Q: The target is a Gp49-like PF05973 family protein from Eubacteriales: MYNIYFYKDKDGKEPVAEYIIGLSDKKDKDSRIKLNKIRDYIKVLSEYGTKAGEPYLKHLDGDIWELRPLRDRILFVGWKNGSFVLLHQFMKKTQKTPKREIEKAKRELSDLIERGMNYE

The starting nanobody, numbered sequentially like the target, is: QVQLVESGGGLVQPGGRLRLSCAASGFTDDISGMQWYRQSPGTERELVAAIFHLNGYTDYGDSVKGRFTISRDNAKTTVYLEMNSLKPEDTATYYCSAAYGGTEYWGRGTQVTVSS

Predicted complex (target, then binder):
């Protein structure tokens, strides 16, 4: 069992958590399907870690991995004490993850390391 | 240009030990996250071990946990898999893997055979 944390930037914003809350606040069928799939895939990550493999997740670049619920992509990293940190979400528009999203995840990881995740 | 080269496979008896190496070259950036996979004929490739360099996180397949150890050298060019208490079920081709720029790279594999 792996703990799952949401990345919080220095302004206090949590990109993944806010996306999930936004979906849960909507009443339409599409948002409900997205939310259920995201929750299922996060549960898979919590239970199996990166061992889950495709189609749930894929190694993307260096320490960065991606969770792949439907067309949503959630970039994440492994973290200390048997945990994962969900960095941010974007919608898939092409087969290959855009370079800008990988670079954003790398900046988020650098921010995590610099500020230290002293949530223990 | 990008290459991952595994070495250290062989034939060992049950209960034996092996150390696999994966040498990485041709990457333009620091290659930090690396994994070992294995595959037997007629089966799907399965994750054996993963290492996240920057935070020191490691992860293992359930069947190898406590017996195998993934590690990395200080130069970040070689990743190791220490394999202890080997069983016939560990017989497979072992591959190392890394991802860079959204592309997965794989070595050609090294054979590990555990047999009496």
């Amino acid at each position: 069992m792996y703990n799952i944390y949401f990345y919080k930037d220095k302004d206090g914003k949590e990109p993944v958590a806010e996306y999930i809350i936004g979906l849960s606040d909507k009443k339409d069928k599409d948002s409900r399907i997205k939310l259920n799939k995201i929750r299922d895939y996060i549960k898979v990550l919590s239970e199996y870690g990166t061992k889950a493999g495709e189609p749930y997740l894929k190694h993307l670049d260096g320490d960065i991995w991606e969770l792949r619920p439907l067309r949503d992509r959630i970039l994440f990293v492994g973290w200390k004490n048997g945990s994962f940190v969900l960095l941010h979400q974007f919608m898939k528009k092409t087969q290959k993850t855009p370079k800008r999203e990988i670079e954003k995840a790398k900046r988020e990881l650098s921010d995590l390391i610099e500020r230290g995740m002293n949530y223990e | 240009q990008v290459q991952l080269v595994e070495s250290g496979g062989g034939l060992v008896q049950p209960g034996g030990r092996l150390r696999l190496s994966c040498a990485a070259s041709g990457f333009t950036d620091d290659i930090s996250g690396m994994q070992w996979y294995r595959q037997s004929p007629g089966t799907e490739r399965e994750l054996v071990a993963a290492i996240f360099h920057l935070n020191g996180y490691t992860d293992y397949g359930d069947s190898v946990k406590g017996r195998f150890t993934i590690s990395r050298d200080n130069a970040k060019t070689t990743v190791y898999l220490e394999m202890n208490s080997l069983k016939p079920e560990d017989t497979a081709t072992y591959y190392c893997s890394a991802a860079y720029g959204g592309t997965e790279y794989w070595g050609r594999g090294t054979q590990v055979t555990v047999s009496s």

A: All structures and binding effects here are computed estimates that still need experimental confirmation.

Q: How does E104Q rate as a change to the binder?

A: Harmful, the predictions suggest. In CDR3, Glu104 rests against target Lys58, near the like-charged target Glu54. Removing that repulsion might seem helpful, yet the mutant cannot be placed reliably, and the contacts do not explain why. The starting design remains the current lead.

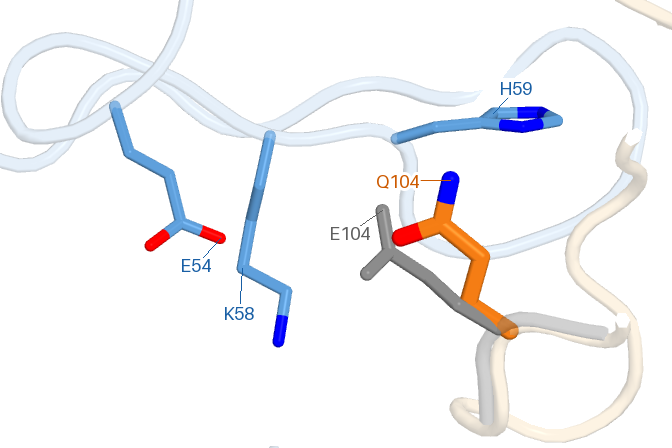
E104Q beside target Glu54, Lys58 and His59, with the old side chain gray, the new one orange and target residues blue. Here and below, any dashes link polar atoms that lie close in one sampled model; the discussion ignores those that don't recur across predictions.

Q: How does I31T+Y57F+A99G alter the interaction?

A: It is predicted to strengthen, making this the current lead. In CDR2, Phe57 keeps tyrosine's contacts with target Gly78 and Phe84 and adds Tyr2 and Gly82. Thr31 in CDR1 now grazes the target. Gly99 in CDR3 keeps its backbone hydrogen bond to target His59 but loses alanine's other contacts, while binder Tyr100 gains a backbone bond to target Leu60. No single substitution can be credited.

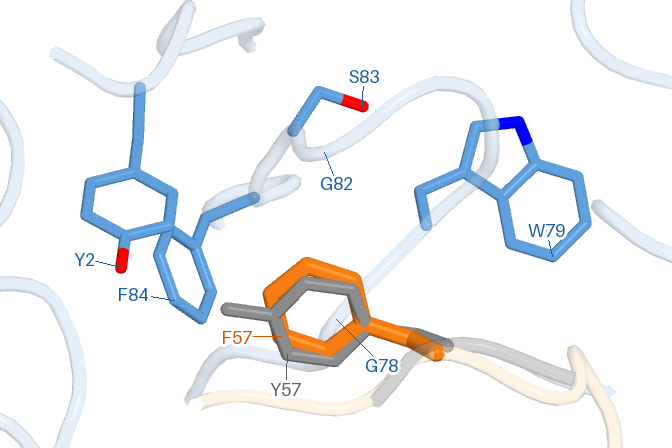
Y57F among target Tyr2, Gly78, Gly82 and Phe84.

Q: What is the expected effect of F57I?

A: Weaker binding is expected, so Phe57 stays. Its ring lies against target Tyr2, Gly78, Gly82 and Phe84, whereas isoleucine meets only Trp79. A flat ring probably covers this patch better than a branched chain.

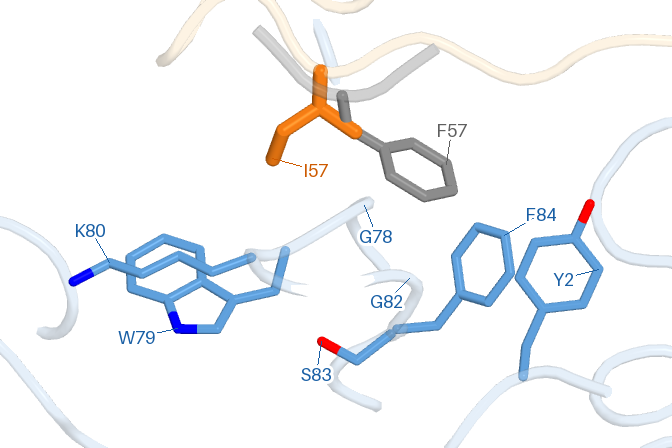
F57I near target Tyr2, Trp79 and Phe84.

Q: How would you rate D59W?

A: Very harmful, by prediction, and it is dropped. Binder Asp59 in CDR2 hydrogen-bonds to target Tyr2 and Thr50, including the latter's backbone. The mutant has no dependable binding geometry, plausibly because tryptophan cannot reproduce that polar network.

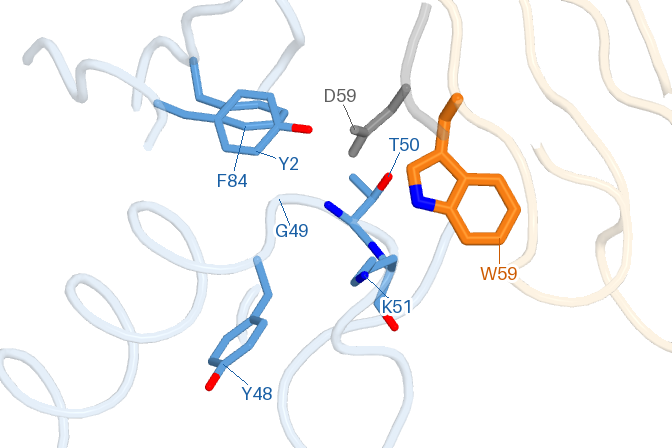
D59W near target Tyr2, Thr50 and Lys51.

Q: What does S32N do to the interaction?

A: It enhances the modelled interaction and joins the current lead. Ser32 in CDR1 only brushes target His59 and Gly62. Asparagine nestles against Gly62 and hydrogen-bonds to its backbone, probably thanks to its longer reach.

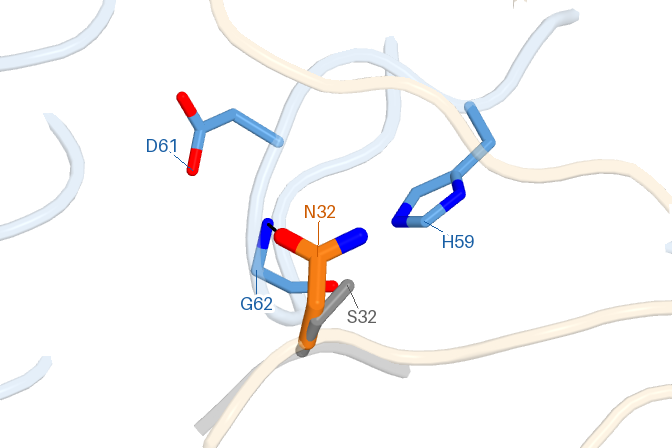
S32N beside target His59 and Gly62.

Q: What should F57Y do to binding?

A: It is expected to diminish binding, so Phe57 is retained. The restored tyrosine only skims target Tyr2, Trp79 and Gly82, and binder Asp62 loses contact with target Lys51. The hydroxyl seems to keep the ring from settling onto this largely nonpolar patch.

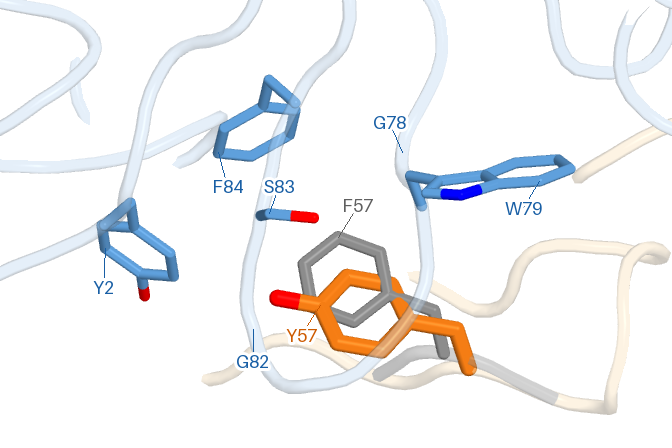
F57Y near target Tyr2, Trp79, Gly82 and Phe84.

Q: How does L54V rate?

A: Neutral in the predictions, and Leu54 stays in CDR2. Both residues bond to target Asp63 through their backbone and touch Ile113. Valine trades target Trp79 for side-chain contact with Asp63 and Leu109, apparently an even exchange.

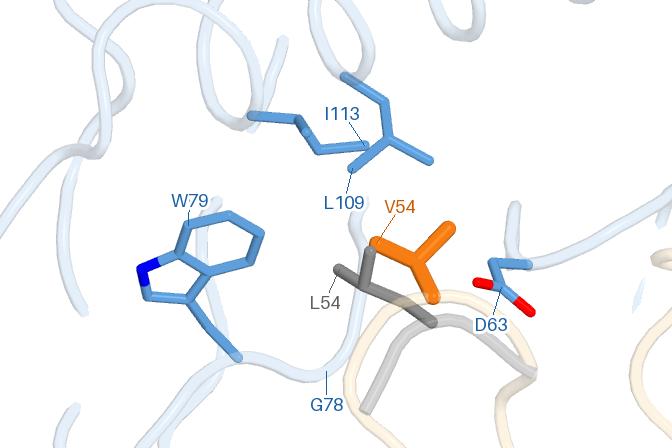
L54V near target Asp63, Trp79, Leu109 and Ile113.

Q: How does E104Q alter the interaction in the current lead?

A: The predicted interaction is essentially unaltered, and Glu104 is kept. Glutamine removes the like-charge pairing with target Glu54 but makes only glancing contact with His59. That repulsion appears to cost little.

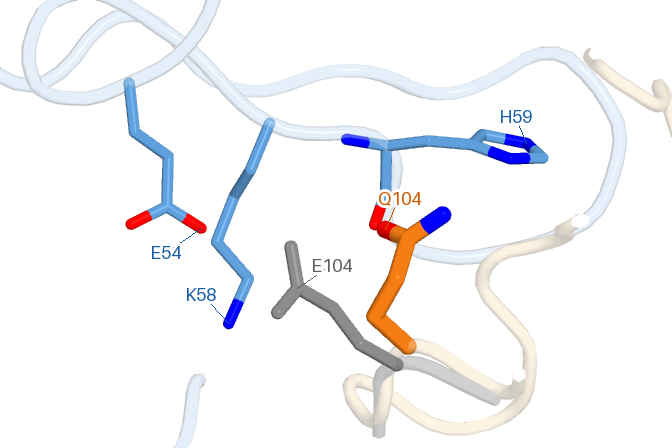
E104Q near target Glu54, Lys58 and His59.

Q: What is expected from H53G+L54G+G101R?

A: Much weaker predicted binding, so none is kept. Both new CDR2 glycines retain backbone bonds to target Asp63, but Leu54's contacts with target Trp79 and Ile113 vanish. Arg101 in CDR3 keeps the backbone bond to target Asp61 and adds one to Lys96. Lost packing and a floppier CDR2 may be responsible, though the effects cannot be separated.

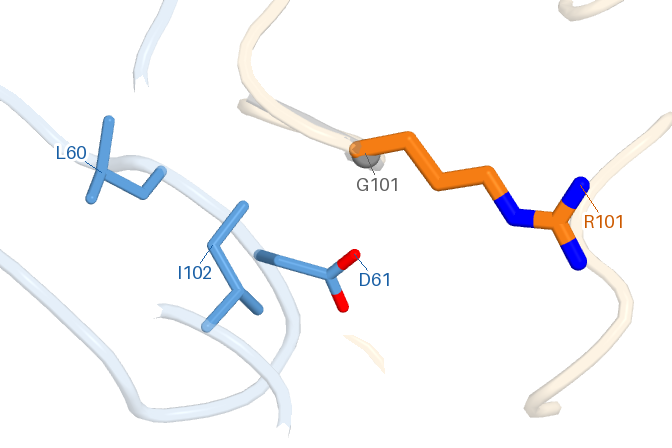
G101R beside target Leu60, Asp61 and Ile102.

Q: How would you rate D59S?

A: Strongly harmful, according to the predictions, so binder Asp59 remains. Serine loses the hydrogen bonds to target Tyr2 and Thr50, leaving only faint contact. With small and large replacements both faring badly, the carboxylate itself probably matters.

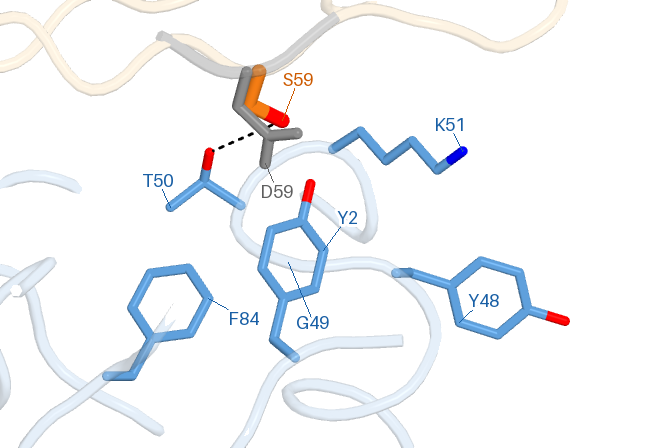
D59S near target Tyr2, Thr50 and Lys51.

Q: How does G101T change the interaction?

A: It leaves the computed interaction about the same, and Gly101 stays. Threonine keeps the backbone bond to target Asp61 and adds one to Lys96, without evident benefit. This position seems to work through its main chain.

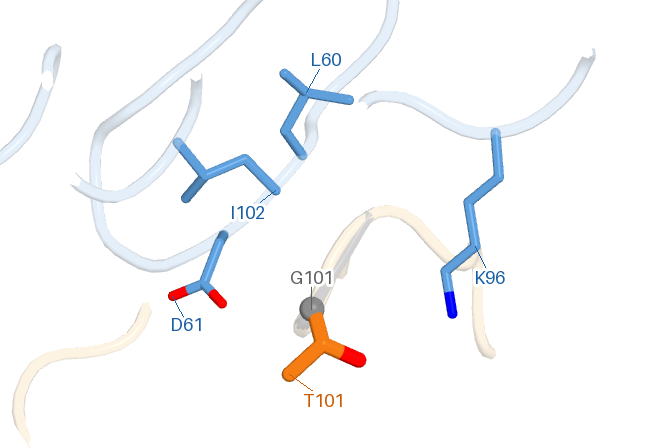
G101T near target Asp61 and Lys96.

Q: What is the expected effect of N55T?

A: It is expected to enhance binding greatly, and the mutant becomes the current lead. Asn55 in CDR2 merely brushes target Trp79 and Lys80. Threonine sits against target Gly78 and Trp79, hydrogen-bonds to Gly78's backbone, and bonds through its own backbone to Asp63. Its compact hydroxyl and methyl probably suit this strand's mixed surface. Target Lys51 also switches its salt bridge from binder Asp62 to Asp59, while binder Leu54 leaves target Trp79.

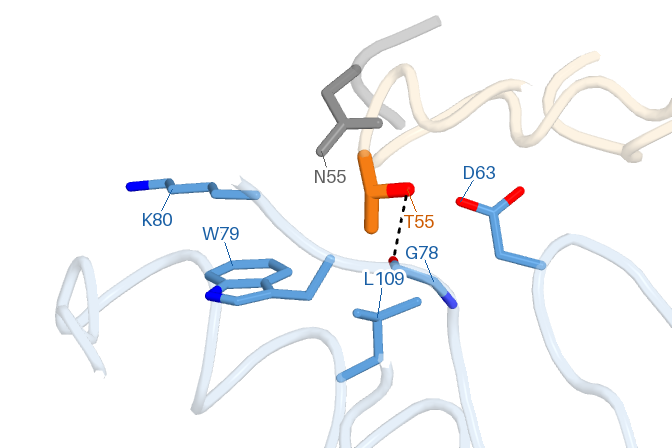
N55T near target Asp63, Gly78 and Trp79.

Q: How does G33A+D59T+Y100L rate?

A: Very harmful, as modelled, and it is discarded. In the current lead, Gly33 and Tyr100 make backbone bonds to target Gly62 and Leu60 respectively, while binder Asp59 holds target Tyr2, Thr50 and Lys51. The mutant cannot be positioned reliably. Losing the carboxylate is a plausible cause, but the other substitutions may contribute.

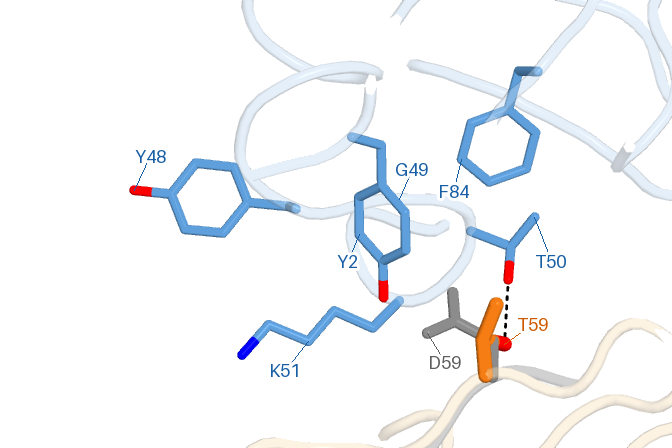
D59T near target Tyr2, Thr50 and Lys51.

Q: How does G101W affect the interaction?

A: The prediction is essentially unchanged, so Gly101 remains. Tryptophan keeps the backbone bond to target Asp61, swaps the one to Lys96 for Leu60, and spreads over target Lys99, Ile102, Glu103 and Lys106. Covering this mostly charged surface apparently gains little.

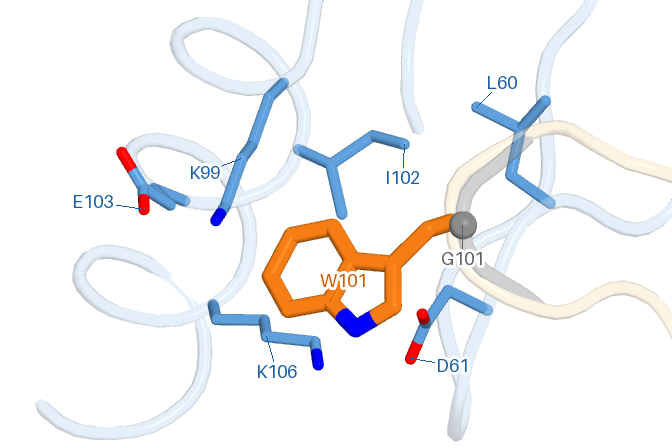
G101W near target Asp61, Lys99, Ile102, Glu103 and Lys106.

Q: What should N32L+G33R+G102A do to binding?

A: Binding is expected to fall sharply, and the current lead stands. Binder Asn32 and Gly33 hydrogen-bond to the backbone of target Gly62, and binder Gly102 to that of Leu60. No trustworthy arrangement emerges for the mutant. Leucine lacks asparagine's amide, and replacing the glycines may crowd the backbones, but the blame cannot be divided.

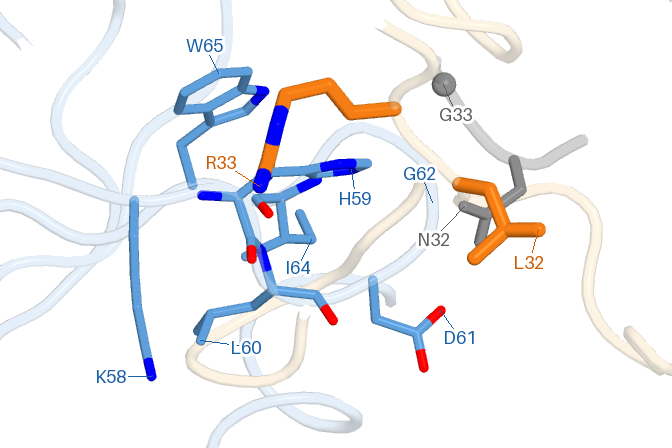
G33R and N32L, laid onto the earlier design's pose, near target His59, Leu60 and Gly62.

Q: How would you rate G33L alone?

A: Severely harmful, the predictions indicate, so Gly33 stays in CDR1. Glycine pairs backbone to backbone with target Gly62, whereas the leucine mutant has no reliable placement. That close approach probably leaves little room for a side chain.

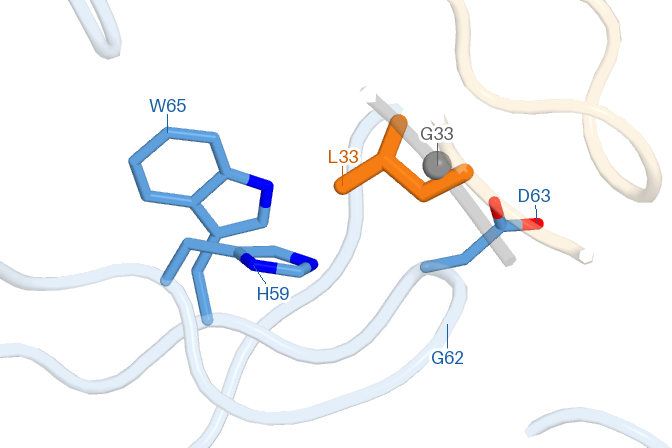
G33L near target His59, Gly62, Asp63 and Trp65.

Q: How does G33E+T55I+F57I alter the interaction?

A: The predicted interaction is greatly diminished, and none is adopted. The mutant gives no credible bound structure. It replaces the glycine beside target Gly62, the hydroxyl bonded to target Gly78 and the ring against target Tyr2 and Phe84. Any of these losses could contribute.

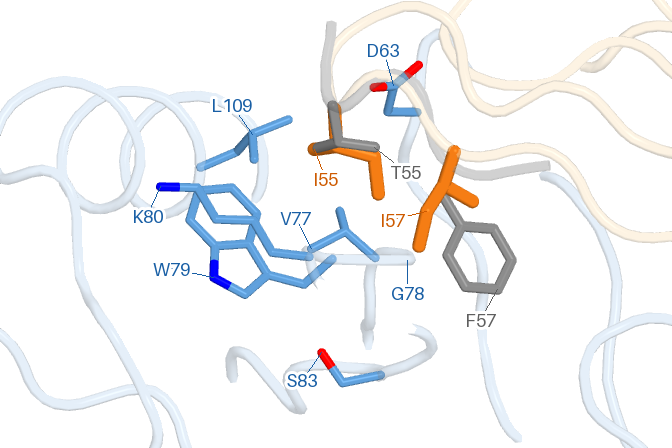
F57I and T55I, laid onto the earlier design's pose, near target Asp63, Gly78 and Trp79.

Q: Which design is best overall?

A: The one carrying I31T+S32N+N55T+Y57F+A99G, which has a confidently modelled interface and is predicted to bind far better than the start: QVQLVESGGGLVQPGGRLRLSCAASGFTDDTNGMQWYRQSPGTERELVAAIFHLTGFTDYGDSVKGRFTISRDNAKTTVYLEMNSLKPEDTATYYCSAGYGGTEYWGRGTQVTVSS

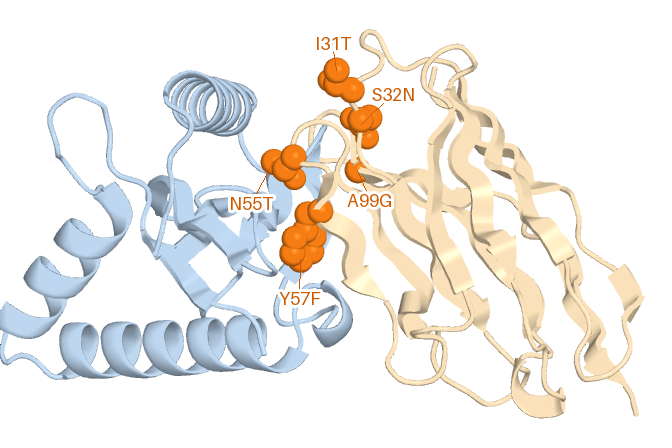
The final complex, with the target pale blue, the binder pale orange and side chains that differ from the start as orange spheres.

Q: What does this target want from a binder?

A: The predictions favor close hydrogen bonding along target His59 to Asp63. On the binder, that means asparagine at 32, glycine at 33, and backbone bonds from positions 53 to 55 and 99 to 102. They also favor threonine at 55 against target Gly78 and Trp79, phenylalanine at 57 over target Tyr2 and Phe84, and aspartate at 59 for target Tyr2, Thr50 and Lys51. Binder Gln35, Leu47 and Phe52 supply further contacts, though no mutant tests them.

Binder position 54 accepts leucine or valine, while threonine or tryptophan at 101 and glutamine at 104 bring no predicted gain. The predictions argue against adding bulk at 33, removing the carboxylate at 59, or putting tyrosine or isoleucine at 57.